# Fitting a nanobody to a helical face of ribosome-binding factor A

The nanobody covered a largely helical surface of ribosome-binding factor A from Coxiella burnetii. One helix ran through the site, presenting a tyrosine, a histidine and a glutamine, with loops bearing charged residues on either side.

Target sequence: MSQRQQRVADLIHQQLAELLKKEVRDSRLSKISLTAVSISPDLKQAKVFYSLLENQNEKEVQKALNKATGYLRHLLAQATVLRYVPKLEFVYDESIERAHRISLLIERALKKDDSDESS

Starting nanobody: QVQLVESGGGLVQPGGSLRLSCAASGRSFDDDGMNWVRQPPGKGLEWVSGINSDKGLKVYADSVEGRFTIIRDNDKKMVYLQMTSLKTEDTAVYYCAKDSRKGHIIFGFEFSEGQGTQVTVSS

A model of the two together, with the target as the first chain:
């Protein structure tokens, strides 16, 4: 990404995270974490990647996000200096949960070996 | 306290045009983002369009983009929704609403205290 694309992506990431934390009371939306923002070269579209903080129904969260995209974009326009706010598409980020699961499995295997040696 | 009154609804044929008005009274209008939302028969609320308070930036739902225009007049404390190329799917009660500064709930933000204005698109 260009420097301008990266700055816009960072701005959107920061402002959306703040809006979701401070302005949203929907329980389905208050428990997500924004992991990355990818913006198109023309700065008109943004993919917002998210993960679930707790065991939640991904389909219900995705439906709620889809219904909220227009209003979130409107709030983003109110909160930022951007002259054109990109259209938002929320995308569930499976890669972070997969990597975390693998790390936990490795950590458990290492702890078991240490325990066997200490005795 | 802000009071918002919607007007300008009516019965129109598909392809027709209609302009909705929202008159604001009370506290400062100029500081708030403003929105149009609608409730189709037997369905929940659907956000339609918003306009920010300082730059006049306009945002639309995909279903209405290119057909509807939101307009803000701070001097008259008015917000308008210019609707063209109307479809039967646009049939709904239309409400204007300001952005809330406390505890926004995305599909639970507070409405105007008015009754809304009915738009019916039927041949």
């Amino acid at each position: 990404m260009s420097q301008r694309q990266q700055r816009v992506a960072d701005l959107i990431h920061q402002q959306l995270a703040e809006l979701l934390k401070k302005e949203v009371r929907d329980s389905r939306l208050s428990k997500i974490s924004l992991t990355a923002v990818s913006i198109s070269p023309d700065l008109k579209q943004a993919k917002v990647f998210y993960s679930l903080l707790e065991n939640q129904n991904e389909k219900e969260v995705q439906k709620a996000l889809n219904k909220a995209t227009g209003y979130l974009r409107h709030l983003l326009a109110q909160a930022t200096v951007l002259r054109y706010v990109p259209k938002l598409e929320f995308v569930y980020d499976e890669s972070i949960e997969r990597a975390h699961r693998i790390s936990l499995l490795i950590e458990r295997a290492l702890k078991k070996d240490d325990s066997d040696e200490s005795s | 306290q802000v009071q918002l009154v919607e007007s300008g609804g009516g019965l129109v044929q598909p392809g027709g045009s209609l302009r909705l008005s929202c008159a604001a009274s009370g506290r400062s209008f100029d500081d708030d983002g403003m929105n149009w939302v609608r409730q189709p028969p037997g369905k929940g609320l659907e956000w339609v369009s918003g306009i920010n308070s300082d730059k006049g930036l306009k945002v639309y739902a995909d279903s209405v983009e290119g057909r509807f225009t939101i307009i803000r007049d701070n001097d008259k404390k008015m917000v308008y929704l210019q609707m063209t190329s109307l479809k039967t799917e646009d049939t709904a009660v239309y409400y204007c609403a300001k952005d809330s500064r406390k505890g926004h709930i995305i599909f639970g933000f507070e409405f105007s205290e008015g009754q809304g204005t009915q738009v019916t698109v039927s041949s």

All structures and outcomes here were computed rather than measured, so every effect on binding is a prediction. Numbering runs sequentially along each chain and follows no antibody scheme, and mutations always belong to the nanobody.

## The central helix and the residues facing it

The first variant combined D99I and G103E in CDR3, the third binding loop. D99 had hydrogen-bonded to target H74, while G103 grazed target E23 and R25. With these mutations, the predicted interaction was severely undermined. No reliable binding pose emerged, perhaps because isoleucine could not replace the hydrogen bond, or because glutamate brought negative charge near target E23.

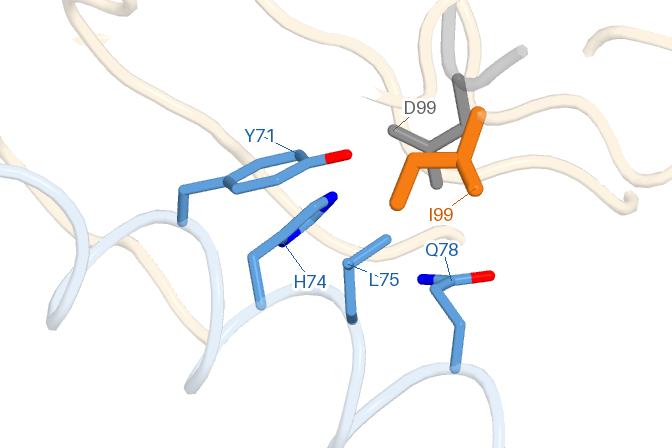
D99I beside target Y71, H74, L75 and Q78, with the old side chain gray, the new one orange and target residues blue. Throughout, dashed lines are the polar contacts of just the one model drawn; the text goes by what most predictions agree on, which may be fewer bonds.

Next came S53L, L57D, F107T and F109Y. S53 had hydrogen-bonded to target Q78 through both backbone and side chain. L57 lay against target A77, F107 against target K67 and A68, and F109 against target Y71. This set sharply weakened predicted affinity. The nanobody had no well-defined position, and with changes all along the helix, no single mutation could be blamed.

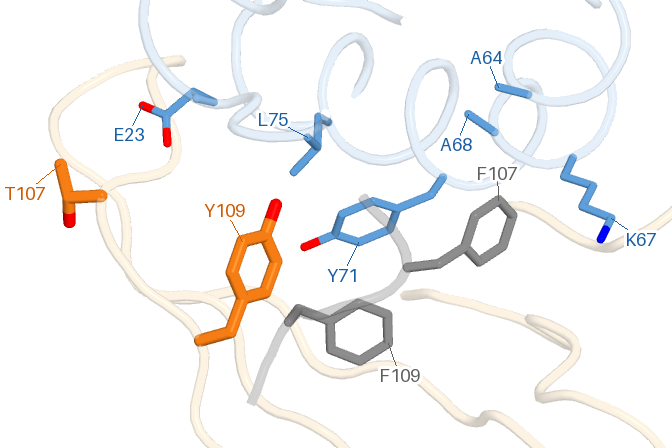
F109Y and F107T, overlaid on the earlier pose, near target K67, A68 and Y71.

D99M and F109I replaced the hydrogen-bond partner of target H74 and the ring resting on target Y71. The variant was dropped, as it was predicted to bind far worse. It gave no dependable pose, and suspicion again fell on trading the aspartate for a nonpolar side chain.

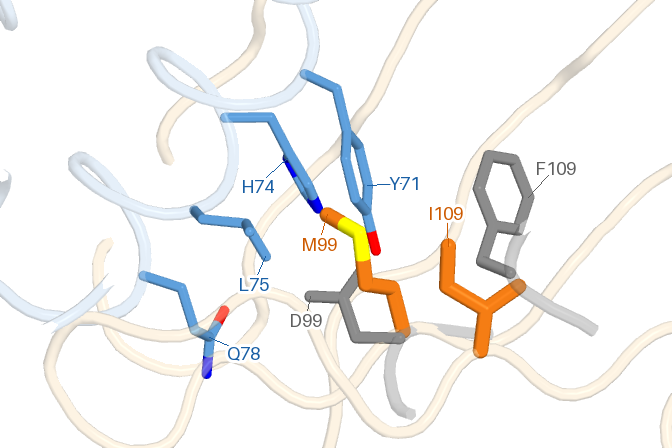
D99M and F109I, overlaid on the earlier pose, with target Y71, H74 and L75.

S53Y and S100M enlarged two serines, the first bonded to target Q78 and the second just reaching target E23. Owing to this pair, the modelled interaction was undermined. The pose was uncertain, but a tyrosine would probably place its hydroxyl too far out to reproduce the serine's bond.

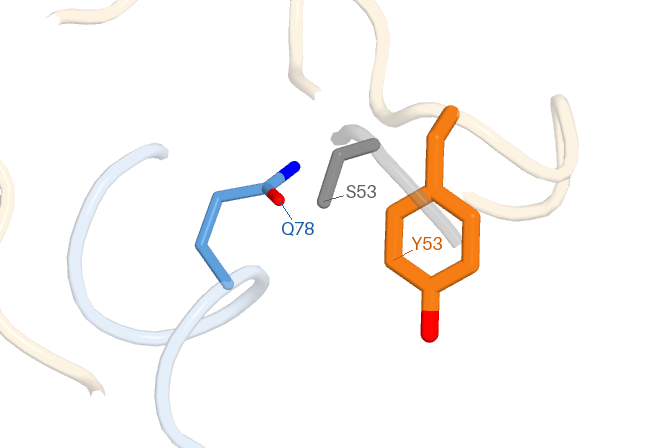
S53Y next to target Q78.

I51A and V59Y changed residues on either side of the CDR2 turn. I51 had only brushed target H74, whereas V59 sat against target R73 and H74. Together they greatly lowered computed affinity. No convincing complex formed. Tyrosine may have crowded the helix, or alanine may have left the loop poorly supported.

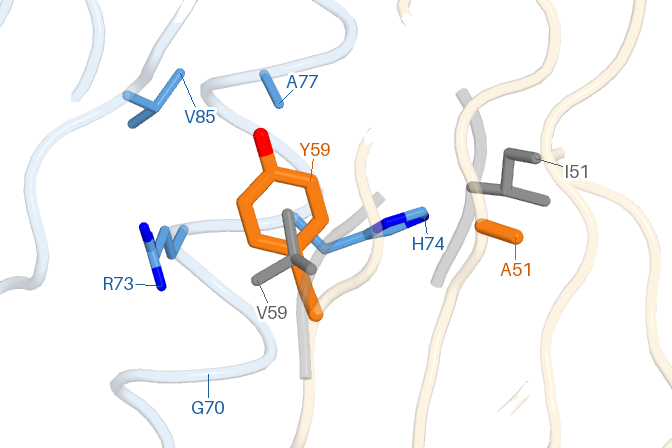
V59Y and I51A with target G70, R73, H74 and A77.

## CDR3 and the neighboring target loop

Still on the starting sequence, N52S, L57I, H104I and F107N were made together. N52 had rested on target Q78, L57 on target A77, and F107 on target K67 and A68, while H104 skimmed target E23 and Y71. This variant was a keeper, predicted to bind better, and became the best design so far.

I57 retained target A77 and added R83, but S52 and I104 made only glancing contacts, N107 made no consistent one, and nanobody I106 left target Y71. These contacts did not readily explain the gain.

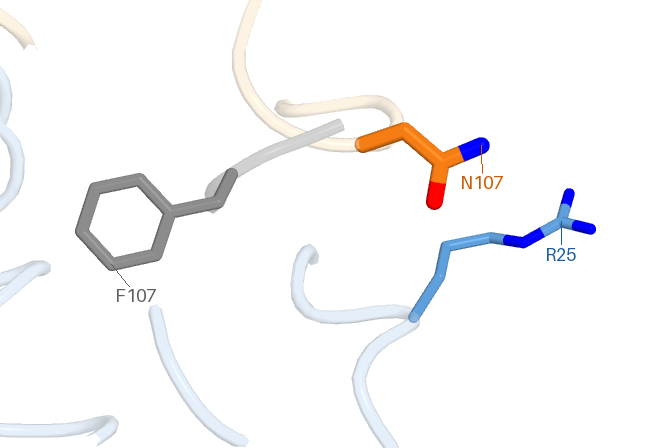
F107N near target R25, with the old binder overlaid on the new pose.

On that background, K58T and I105D altered two residues that then had no stable contact with the target. Due to these mutations, the predicted interaction was reinforced, and both were carried forward. T58 still made no lasting contact, and D105 sat near target D26, a pairing of like charges that should be unfavorable.

Elsewhere, D99 gained packing against target L75, the S100 backbone bonded to target Y71, and I104 formed a main-chain hydrogen bond with target D26. The benefit may therefore have come indirectly, from a resettling of CDR3.

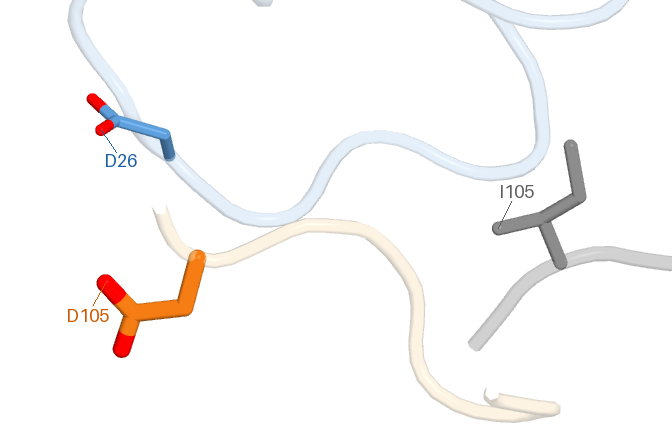
I105D beside target D26, with the old binder overlaid on the new pose.

G33L added a side chain where CDR1 lightly met target H74 and Q78, and F109M replaced the ring against target Y71. The pair cut predicted affinity steeply relative to the best design so far. With no trustworthy pose to inspect, one plausible reading was that leucine did not fit where glycine had let the helix approach.

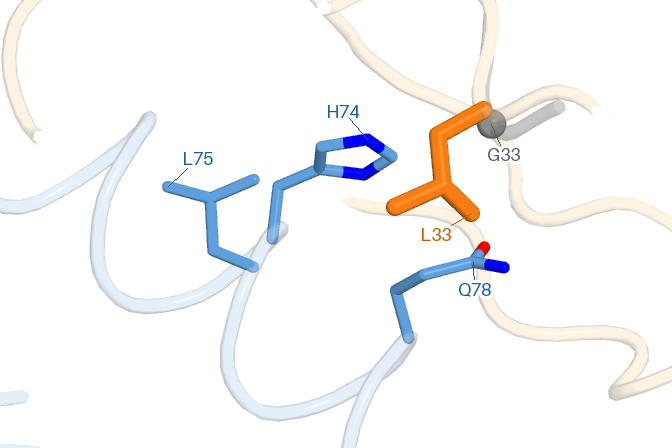
G33L, overlaid on the earlier pose, with target H74, L75 and Q78.

I104K and I106E put charges into CDR3. By then I104 lay against target V24 and Y71 and made main-chain hydrogen bonds with target E23, R25 and D26. I106 contacted target D26, L29, A64, K67 and A68, its backbone also bonding to that aspartate. The variant was discarded, with far worse predicted binding. It found no settled pose, consistent with the cost of burying charges against partly nonpolar surfaces.

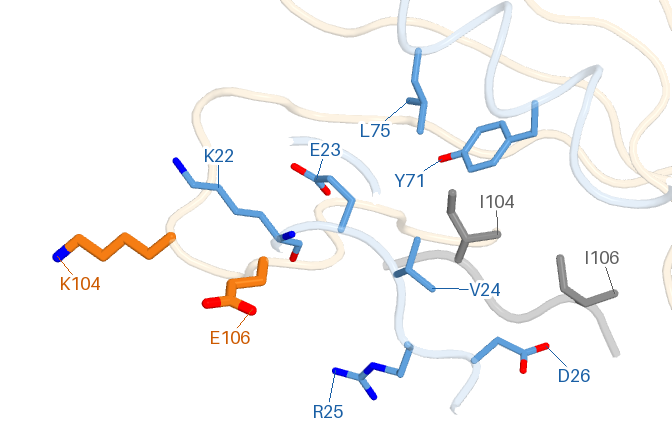
I106E and I104K, overlaid on the earlier pose, near target E23, V24, D26 and Y71.

## CDR2 and the helix flanks

I51H and I57Y replaced one isoleucine at the fringe of target H74 and another resting on target A77. As a result, the computed interaction was undermined, and neither was retained. H51 remained marginal, while Y57 hydrogen-bonded to target R73 and the backbone of target V85, and lay against target A77, R83, Y84 and V85. The richer contacts did not explain the loss, though histidine may have disturbed the nanobody's own packing.

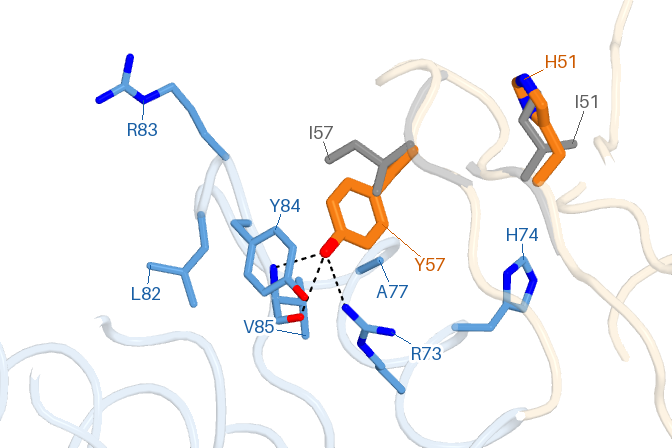
I57Y and I51H with target R73, H74, A77, R83, Y84 and V85.

S53L and D99L placed leucines at the hydrogen-bond partners of target Q78 and H74; D99 also touched target L75. The change greatly weakened expected affinity. No clear pose remained. As with isoleucine and methionine at position 99, added hydrophobicity apparently could not stand in for polar contacts, although none of these mutations was tested alone.

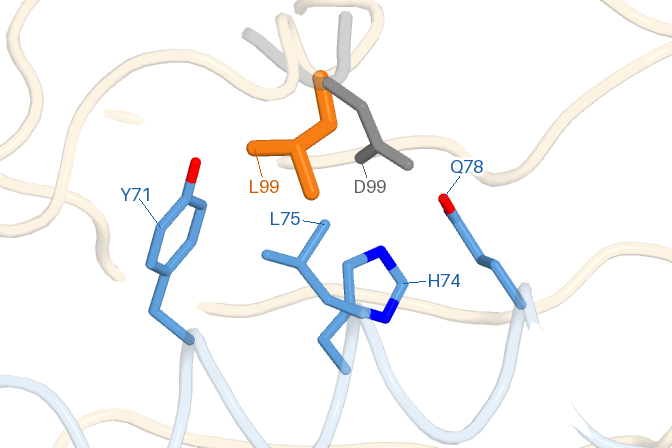
D99L among target Y71, H74, L75 and Q78.

G50H enlarged a glycine just within reach of target H74. Alongside it, I104M changed the residue lying against target V24 and Y71 and bonded to the target loop's backbone. This variant was set aside, being predicted to bind far worse. Its placement was unresolved. Histidine may have lacked room, or flexible methionine may have held CDR3 less firmly than branched isoleucine.

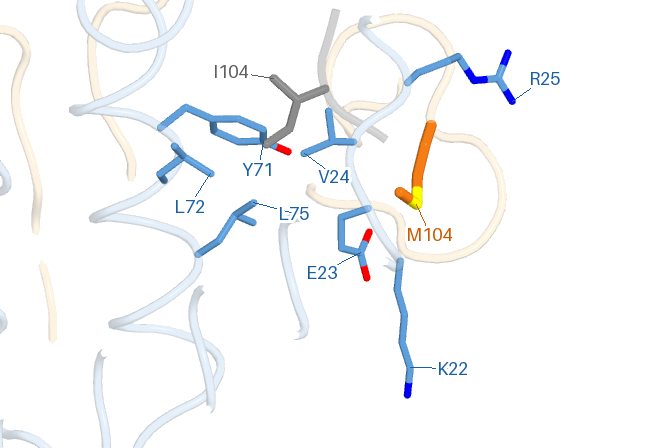
I104M, overlaid on the earlier pose, near target E23, V24, Y71 and L75.

N35D and N107L followed. N35 had contacted target Y71 and hydrogen-bonded to target H74, while N107 now grazed target R28 and K67. With this pair, the modelled interaction was badly undermined. There was no reliable pose, but a new carboxylate in the middle of the interface, sharing target H74 with nanobody D99, could have been costly.

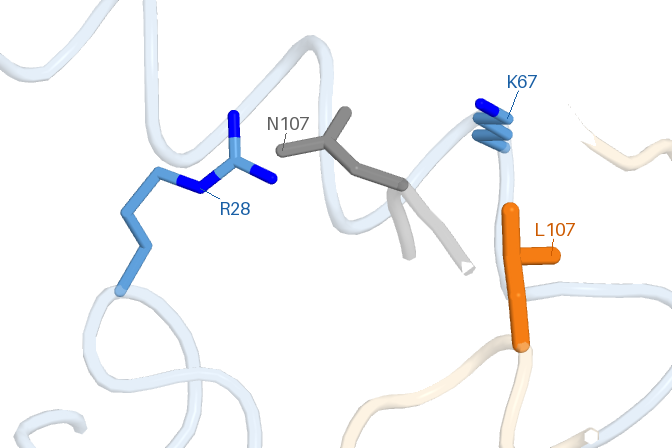
N107L, overlaid on the earlier pose, with target R28 and K67.

## Around target V24 and Y71

S53T added a methyl group to the partner of target Q78, and I106L reshaped the side chain touching target D26, L29, A64, K67 and A68. These mutations left predicted affinity about where it was, and the best design so far stayed unchanged.

T53 kept the backbone bond to target Q78 but lost the side-chain bond, and L106 moved to target V24. I104 lost its main-chain bond with target D26, while D105 was relieved of that like-charged neighbor. Losses and gains may have cancelled.

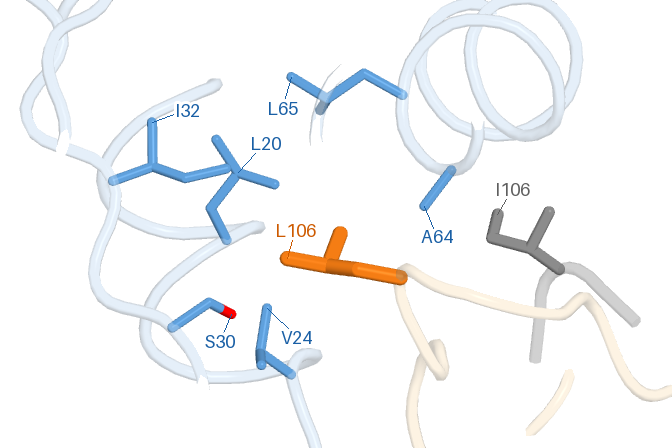
I106L with target L20, V24 and A64, with the old binder overlaid on the new pose.

G103S and I104K changed adjacent residues. G103 had skimmed target E23, V24 and R25, and I104 had paired with that loop's backbone while touching target V24 and Y71. The variant was dropped for far worse predicted binding. Like the earlier one carrying K104, it had no definite pose. Lysine probably suited this nonpolar spot poorly, though losing glycine could also have strained the turn.

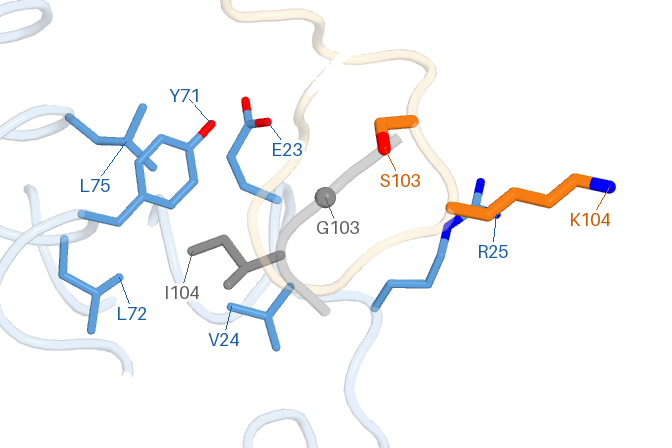
I104K and G103S, overlaid on the earlier pose, near target E23, V24, R25 and Y71.

G108D and F109L changed a glycine with no persistent target contact and the phenylalanine against target Y71. This variant was kept, since it was predicted to bind better, and became the best design so far. L109 still met target Y71, while D108 lay near the like charge of target E23.

Elsewhere, K102 gained a main-chain bond with target V24, and I104 gained a backbone bond to target E23 and packing against target L29. In exchange, I104 gave up its bond with target D26 and its packing on target Y71, and I106 left target L29. A better overall seating of CDR3 seemed the likeliest cause, though neither mutation could be credited separately.

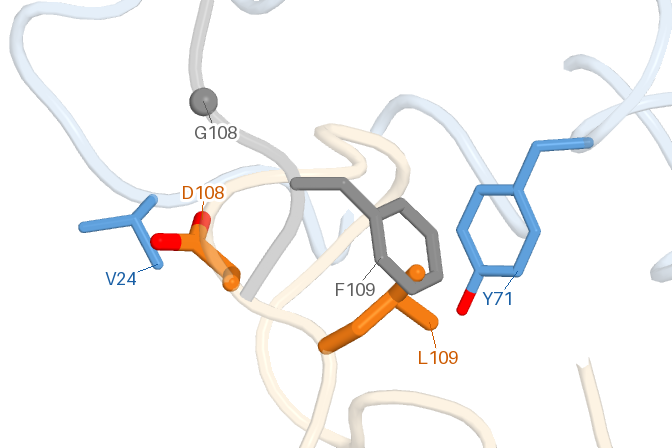
F109L and G108D with target V24 and Y71, with the old binder overlaid on the new pose.

G33Y and N35L altered the glycine brushing target H74 and Q78 and the asparagine resting on target Y71. They sharply reduced predicted affinity and were not retained. No credible pose was found. As with G33L, extra bulk may have kept the helix from approaching, and the loss of the polar amide may have contributed.

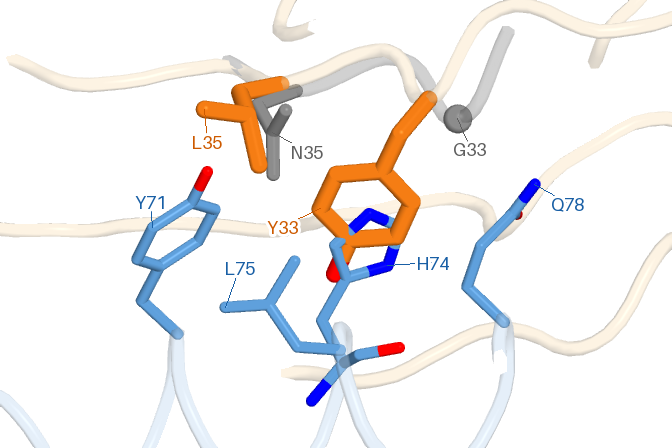
G33Y and N35L, overlaid on the earlier pose, with target Y71, H74, L75 and Q78.

## The whole interface

The best design overall carried N52S, L57I, K58T, H104I, I105D, F107N, G108D and F109L. It was predicted to bind far better than the starting nanobody, although its modelled interface was only moderately certain.

Final nanobody: QVQLVESGGGLVQPGGSLRLSCAASGRSFDDDGMNWVRQPPGKGLEWVSGISSDKGITVYADSVEGRFTIIRDNDKKMVYLQMTSLKTEDTAVYYCAKDSRKGIDINDLEFSEGQGTQVTVSS

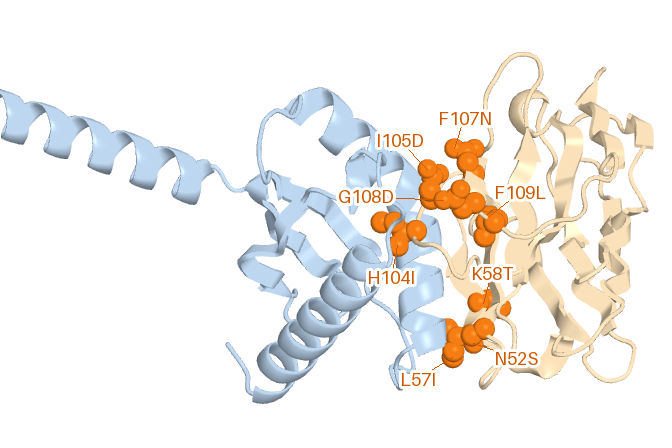
The final complex, with the target pale blue, the nanobody pale orange and side chains differing from the start as orange spheres.

The predictions favored a compact, polar center against the target helix: aspartate at 99 for target H74, a small hydroxyl-bearing residue at 53 for target Q78, asparagine at 35, and glycines at 33 and 50. Nonpolar side chains surrounded it, with W47, I106 and L109 on target Y71, V59 on target R73 and H74, and I57 on target A77 and R83. Neither 107 nor 109 needed an aromatic ring. At the edge, K55 bonded to the backbone of target T80, and D62 and E65 formed salt bridges with target K87, though these residues, like W47, were never varied.

In CDR3, the predictions favored isoleucine at 104, which ended up among target L19, E23, L29, L72 and L75, together with backbone hydrogen bonds to the target loop. Aspartates at 105 and 108 were accommodated despite lying near target E23. They disfavored variants with nonpolar replacements at 99, bulky residues at 33, 50, 53 or 59, or charges at 104 or 106. Because every variant combined mutations, these preferences remained inferences, firmest where the same pattern recurred, at positions 33, 53, 99 and 104.